A nanobody against a Streptomyces glycine-rich domain-containing protein

The surface covered by this nanobody, on a glycine-rich domain-containing protein from Streptomyces, took in the start of the chain, a helix bearing both hydrophobic side chains and lysines, and the loop after that helix. All structures and binding outcomes described here were computed, and none was checked by experiment.

Target sequence: MLTVSDLISPAAFLSVVGTVQDANPGMDGGMAQRIASEGLKFVVACAKMPDVALAPSRVVDEGWHALILHTKAYEELCASLGDFVHHYPATTRTTTTR

Starting nanobody: QVQLQESGGGLVQAGGSLRLSCAASAAISDFYLMGWYRQAPGKERAAAAAALADGGTNAADSVKGRFTISRDNAKNTVYLQMNSLKPEDTAVYYCAASRSLSLSWDYWGQGTQVTVSS

In silico complex, binder last:
């Protein structure tokens, strides 16, 4: 069974959490960690089912955006999952989930 | 430990509908991702639809608009509603479940045969 540390280094994960906090002034660190973790879970789900375009919730999308901003860590994560998970903000919501 | 059991397959004429059920022996709220795969004769197993624990769902492009996945946590069951069926939808349909952060599916059902006659 994989854990967060199996997919992303602890240092990179904490940097992503910091990005979530920076985007949400006043947010407690536990909530920011949860948001970052939900983003990571979503990317794994997308890589597991590349032929099904999944749409994230607002909370999940916040964590995913924060992950993407850490471009080196995100590239390495997607490489380890075997597929690059692309973020298409407007196009994925208009064609697949409605 | 956890068992997934598909039902609802069978023979149906083209243009018809079927609803597949996947009953779980444990609470499906424990699974972050559930999905339906299908394997046609001589082909690789391919994803048909997926449902996230937070309610997000979608179907593969090849069946979008015709197949709909849903989760019923109270009944510990995942459904696949299949409409406007075509002969090329003929396959064994498998239910699968994953907790989270797993690159592999934790549980698979035994499969149910769907046959669409022309």
């Amino acid at each position: 069974m994989l854990t967060v540390s199996d997919l992303i280094s602890p240092a990179a994960f904490l940097s992503v959490v910091g990005t979530v906090q920076d985007a949400n002034p006043g947010m407690d660190g536990g909530m920011a960690q949860r948001i970052a973790s939900e983003g990571l879970k979503f990317v794994v789900a997308c890589a597991k089912m590349p032929d099904v375009a999944l749409a994230p919730s607002r909370v999940v999308d916040e964590g995913w955006h924060a992950l993407i901003l850490h471009t080196k860590a995100y590239e390495e994560l997607c490489a380890s999952l075997g597929d690059f998970v692309h973020h298409y903000p407007a196009t994925t919501r208009t064609t697949t989930t409605r | 430990q956890v068992q997934l059991q598909e039902s609802g397959g069978g023979l149906v004429q083209a243009g018809g509908s079927l609803r597949l059920s996947c009953a779980a022996s444990a609470a499906i709220s424990d699974f972050y991702l559930m999905g339906w795969y299908r394997q046609a004769p001589g082909k690789e197993r391919a994803a048909a639809a997926a449902a996230l624990a937070d309610g997000g769902t979608n179907a593969a492009d090849s069946v979008k608009g015709r197949f709909t996945i849903s989760r019923d946590n109270a009944k510990n069951t995942v459904y696949l509603q299949m409409n406007s069926l075509k002969p090329e939808d003929t396959a064994v349909y498998y239910c699968a479940a994953s907790r989270s952060l797993s690159l592999s599916w934790d549980y698979w059902g035994q499969g149910t045969q769907v046959t669409v006659s022309s």

Numbering runs sequentially along each chain, without an antibody scheme. At the outset, Tyr32 and Leu33 of the binder's CDR1 lay against the target helix around Ala45, while CDR2 followed the target loop from Ala53 to Ser57. CDR3 covered the target's N-terminus and made backbone hydrogen bonds to its Lys48.

Round 1 combined p.Ala50Met and p.Asp54Tyr, and the variant was predicted to bind worse than the starting design, which remained the baseline. In CDR2, Ala50 had rested on target Met49, and Asp54 had hydrogen-bonded to target Ser57. Larger side chains may have crowded the target loop, but the variant could not be placed reliably, and neither edit could be blamed alone.

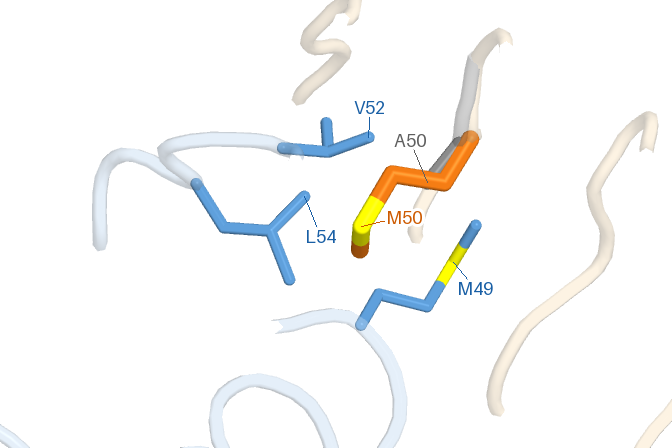
The p.Ala50Met edit laid onto the earlier pose, with the old side chain gray, the new one orange and target Met49, Val52 and Leu54 blue. Each close-up shows one of several predicted models, with close polar atoms joined by dashes; only those that persist from model to model count as bonds in the text.

Round 2 made p.Leu33Phe in CDR1, and predicted affinity decreased. The leucine had fitted against target Ala45, Lys48 and Met49, whereas the variant gave no trustworthy complex. Since both side chains are hydrophobic, the size and rigidity of the ring were the likelier problem.

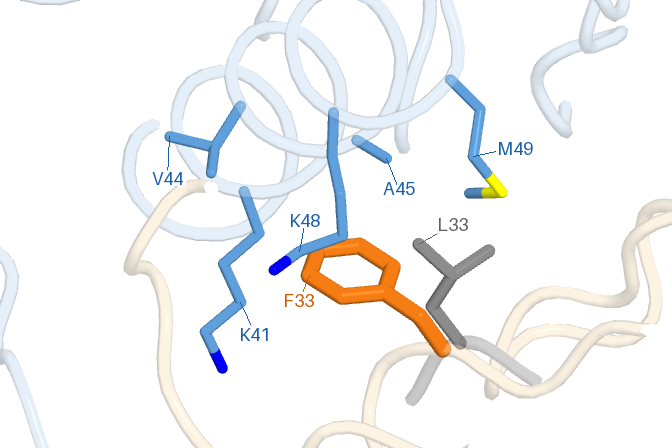
The p.Leu33Phe edit beside target Ala45, Lys48 and Met49.

In round 3, p.Ser98Phe and p.Ser102Asn together were expected to hurt binding. Both CDR3 serines had been near target Lys48, Ser98 grazing it and Ser102 bonding to it through the backbone. The new arrangement was uncertain, and the two effects could not be separated.

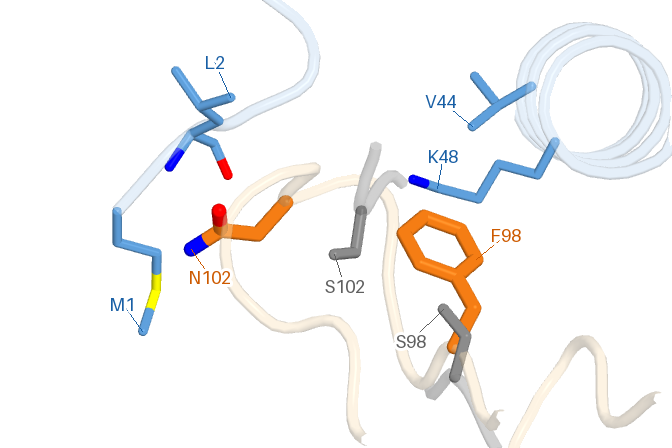
The p.Ser98Phe and p.Ser102Asn edits with target Met1, Leu2, Val44 and Lys48.

Round 4 introduced p.Leu33Asp, leaving the nanobody less likely to bind, by the model. A carboxylate might have paired with target Lys48, but no convincing complex emerged to replace leucine's packing on the helix. Taken with phenylalanine, this suggested that the site suited a nonpolar side chain of moderate size.

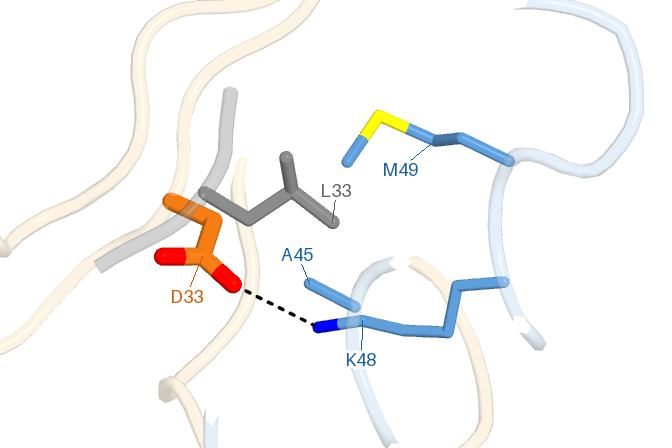
The p.Leu33Asp edit beside target Ala45, Lys48 and Met49.

Round 5 paired p.Leu33Phe with p.Ser98Gly, and predicted affinity fell. Both original residues had bordered target Lys48, and the variant's contacts could not be established. Removing the serine side chain did not rescue the phenylalanine design, so the baseline was still the starting sequence.

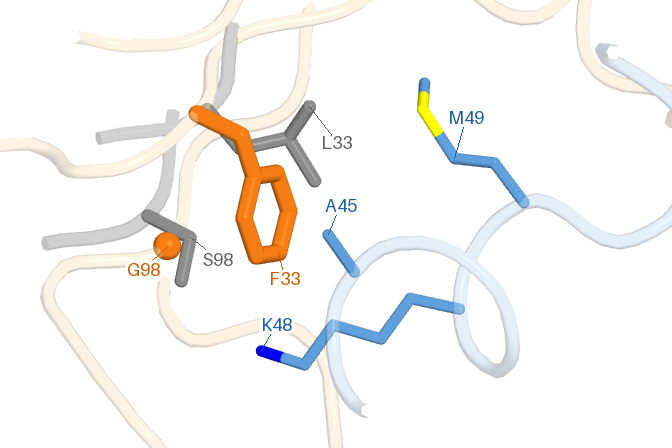
The p.Leu33Phe and p.Ser98Gly edits with target Ala45, Lys48 and Met49.

Round 6 tried p.Asn58Tyr in CDR2, which was expected to hurt. Asparagine had lain against target Ala53 and hydrogen-bonded to its backbone. The variant had no dependable placement, perhaps because an aromatic ring needed more room than the target loop allowed.

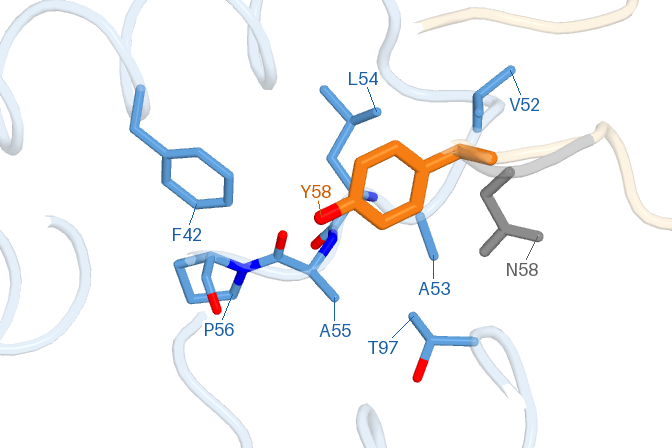
The p.Asn58Tyr edit laid onto the earlier pose, with target Val52, Ala53, Leu54 and Ala55.

Round 7 brought p.Asp54Gly and p.Thr57Ala into CDR2, and the variant was predicted to bind better. Binder Gly54 retained a hydrogen bond to target Ser57, using its backbone, and binder Ala57 brushed target Leu54 and Ala55, where threonine had made no lasting contact. Smaller residues plausibly let the two loops settle together, although neither edit was tested alone. Elsewhere, binder Leu101 gained packing on target Val44, and Leu103 on target Ala47, while CDR1 gave up contacts from Tyr32 to target Phe42 and Ala45 and from Leu33 to target Met49. Both edits entered the baseline.

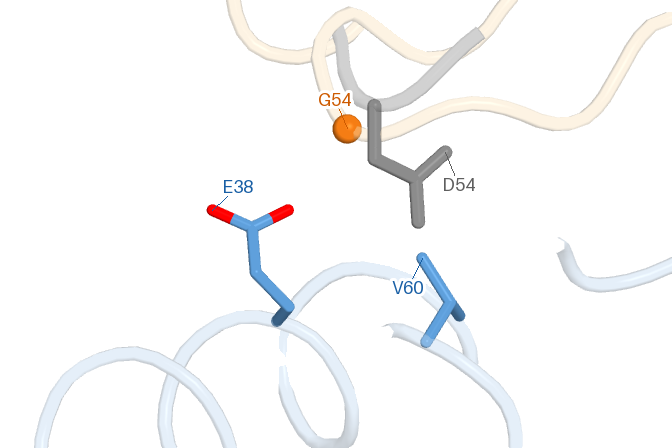
The p.Asp54Gly edit, with the old binder laid onto the new pose and target Glu38 and Val60 drawn.

Round 8 made p.Leu101Ile in CDR3, and predicted affinity was about the same. Leucine had reached target Val4, Leu7, Leu40, Lys41 and Val44; isoleucine, which branches nearer the backbone, kept only Lys41 and Val44. New packing of binder Leu52 on target Leu54 may have compensated. The baseline kept leucine.

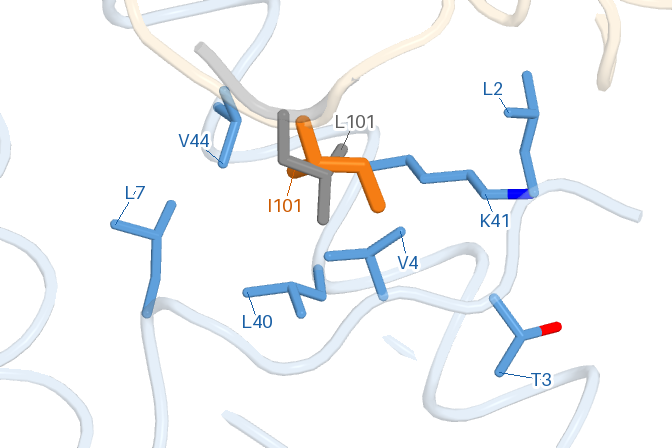
The p.Leu101Ile edit among target Val4, Leu7, Leu40, Lys41 and Val44.

In round 9, p.Ser102Asp was expected to make little difference and was not retained. The hydrogen bond to target Lys48 survived, as suited a bond made by the backbone, and the added negative charge brought no evident benefit. Binder Ser98 gained a hydrogen bond to the same lysine, while binder Leu101 lost touch with target Val4.

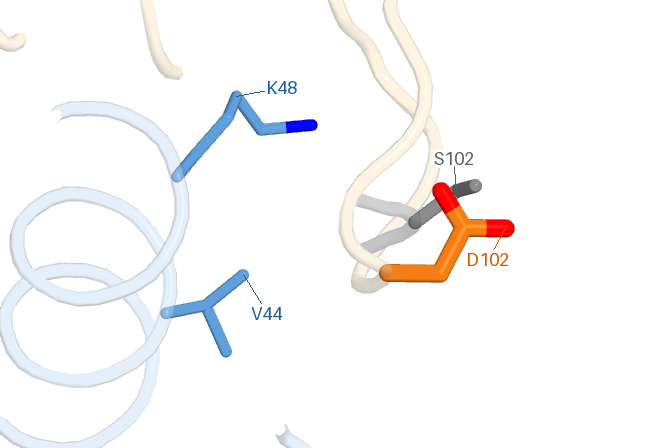
The p.Ser102Asp edit near target Val44 and Lys48.

Round 10 tested p.Ser98Arg, and predicted affinity decreased sharply. Serine had only skimmed target Lys48, and the arginine variant could not be positioned with confidence. A long, positive side chain beside that lysine could have caused both crowding and repulsion.

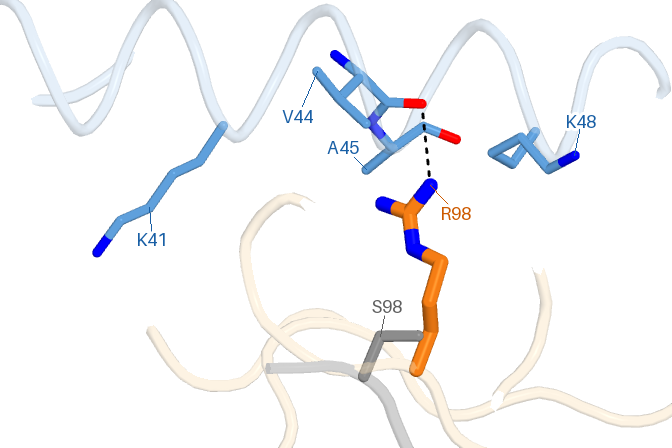
The p.Ser98Arg edit with target Lys41, Val44, Ala45 and Lys48.

With p.Ser98Pro in round 11, the nanobody was predicted to bind far worse. Proline touched target Lys48 as lightly as serine had. Binder Leu101 and Leu103 lost their packing on target Val44 and Ala47, respectively, although Leu103 gained a backbone hydrogen bond to target Lys48 and binder Tyr32 met target Val44 and Ala45. This exchange did not clearly explain so large a drop; proline's ring may have strained the CDR3 backbone.

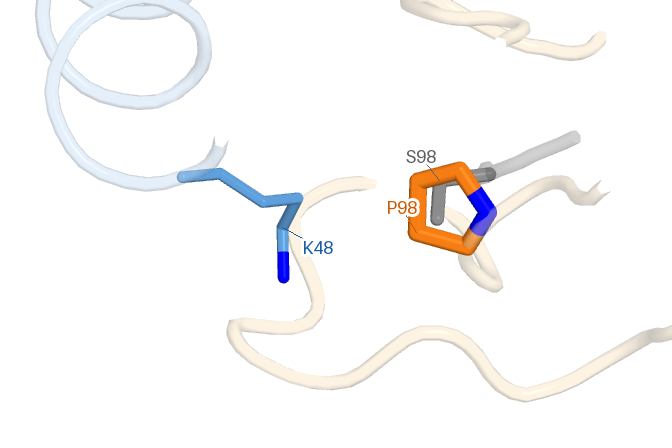
The p.Ser98Pro edit beside target Lys48.

Round 12 made p.Ser98Ala, which was expected to help and joined the baseline. The faint contact with target Lys48 was unchanged, so the contacts offered no explanation. A methyl group may simply have supported the shape of CDR3 without bulk, charge or proline's constraint.

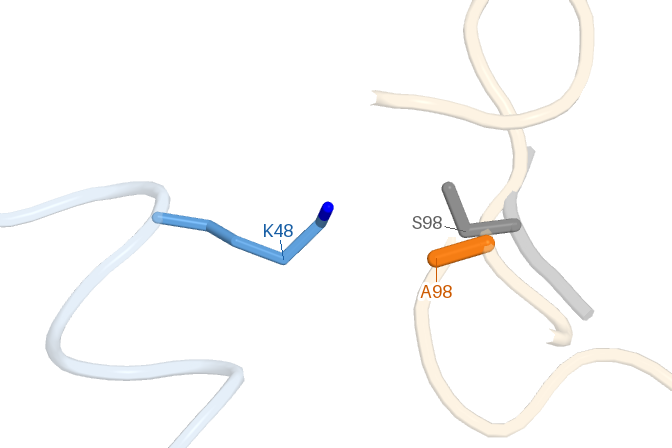
The p.Ser98Ala edit beside target Lys48.

In round 13, p.Tyr32Val made binding much less likely, by the model. The CDR1 tyrosine had leaned on target Lys41, and no reliable complex was found without it. An aromatic ring can lie along the hydrocarbon stem of a lysine, which the short valine probably could not reach.

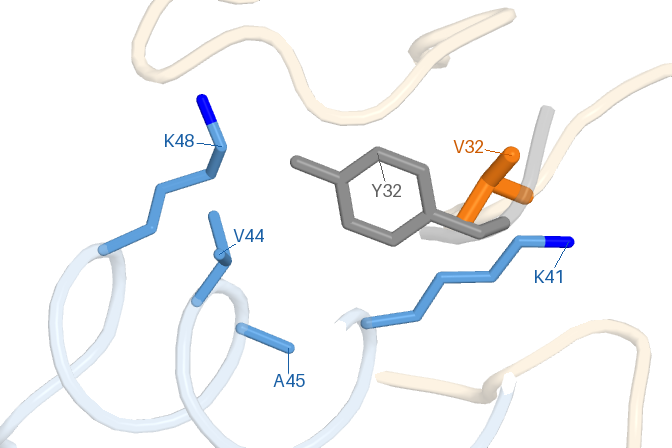
The p.Tyr32Val edit facing target Lys41, Val44, Ala45 and Lys48.

Round 14 introduced p.Asn58Gly, and predicted affinity increased greatly. The asparagine's hydrogen bond and packing with target Ala53 disappeared, leaving glycine in glancing contact with target Val52, Ala53 and Leu54. In return, binder Gly55 formed hydrogen bonds with target Ser57, including one between backbones, and binder Tyr32 gained packing on target Val44. Glycine's small size and flexibility may have let CDR2 align better with the target loop, a reading consistent with the earlier tyrosine result at position 58. The edit was carried into the baseline.

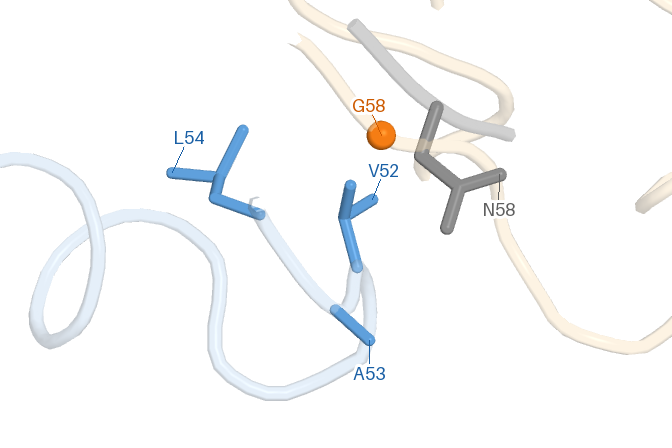
The p.Asn58Gly edit alongside target Val52, Ala53 and Leu54.

Round 15 combined p.Tyr32Arg and p.Trp105Tyr, which were expected to hurt considerably. Binder Tyr32 had covered target Lys41 and Val44, and Trp105 of CDR3 had covered target Lys48 and Met49. The variant's binding geometry was unresolved. Positive charge near the lysines or lost aromatic surface could have been responsible, but the edits were not isolated.

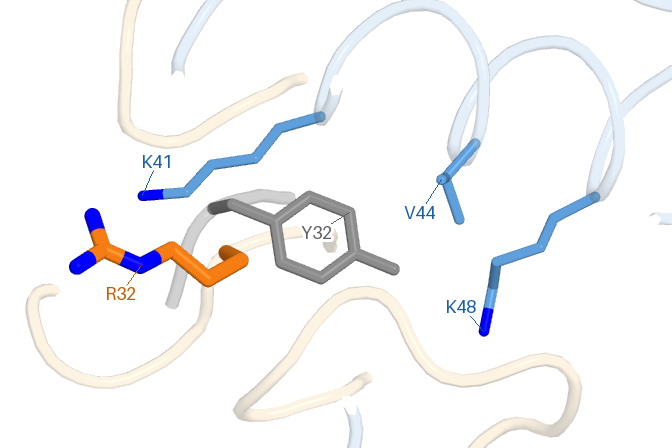
The p.Tyr32Arg edit facing target Lys41, Val44 and Lys48.

Round 16 made p.Ala98Glu, and the variant was predicted to bind far worse than the baseline. Glutamate packed against target Lys48 and formed a salt bridge with it, and binder Leu101 gained contact with target Lys41. However, binder Tyr32 left target Val44, binder Arg99 left target Met1, and binder Ser100 lost its hydrogen bond to the backbone of target Leu2. Accommodating the longer, charged side chain apparently cost more than the ion pair returned.

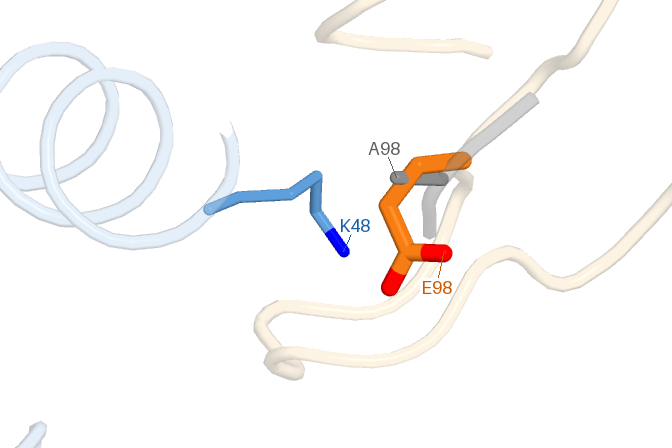
The p.Ala98Glu edit beside target Lys48.

The best design was the baseline from round 14, carrying p.Asp54Gly, p.Thr57Ala, p.Asn58Gly and p.Ser98Ala. It was predicted to bind far better than the starting nanobody, with a confidently modelled interface.

Final nanobody: QVQLQESGGGLVQAGGSLRLSCAASAAISDFYLMGWYRQAPGKERAAAAAALAGGGAGAADSVKGRFTISRDNAKNTVYLQMNSLKPEDTAVYYCAAARSLSLSWDYWGQGTQVTVSS

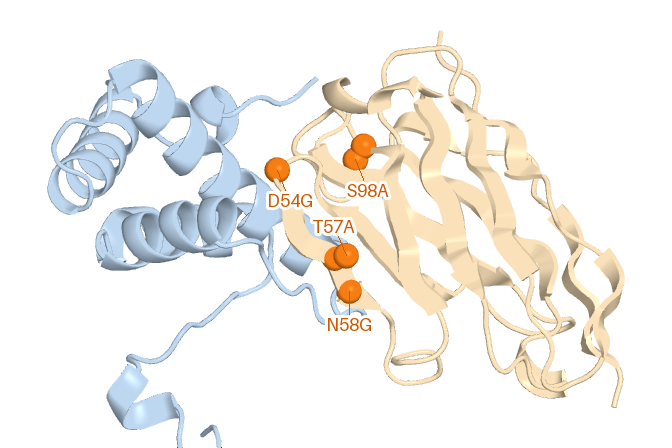
The whole final complex, with the target pale blue, the binder pale orange and the side chains that differ from the start as orange spheres.

Along the target loop, the predictions favored small CDR2 residues and recognition through the backbone. Binder Gly54 and Gly55 bonded to target Ser57 and binder Ala57 to target Ala55, while glycine at binder position 58 gave the largest predicted gain. Against the target helix, they favored an aromatic ring at binder position 32 and a medium aliphatic side chain at 33. Binder Tyr37, Ala50 and Trp105 surrounded target Met49, and binder Leu52 met target Phe42.

In CDR3, the favored design used Leu101, where isoleucine was tolerated, to cover the target's N-terminus, and Leu103 to cover target Ala47 and Leu81. It held target Lys48 with the backbones of binder Ser102 and Ser104, and alanine was the best residue tried at nearby position 98. The predictions argued against long charged side chains or proline at 98, a ring at 58, a ring or an acid at 33, and loss of the ring at 32. None of the acids placed near target Lys48 improved predicted binding, even when a salt bridge formed.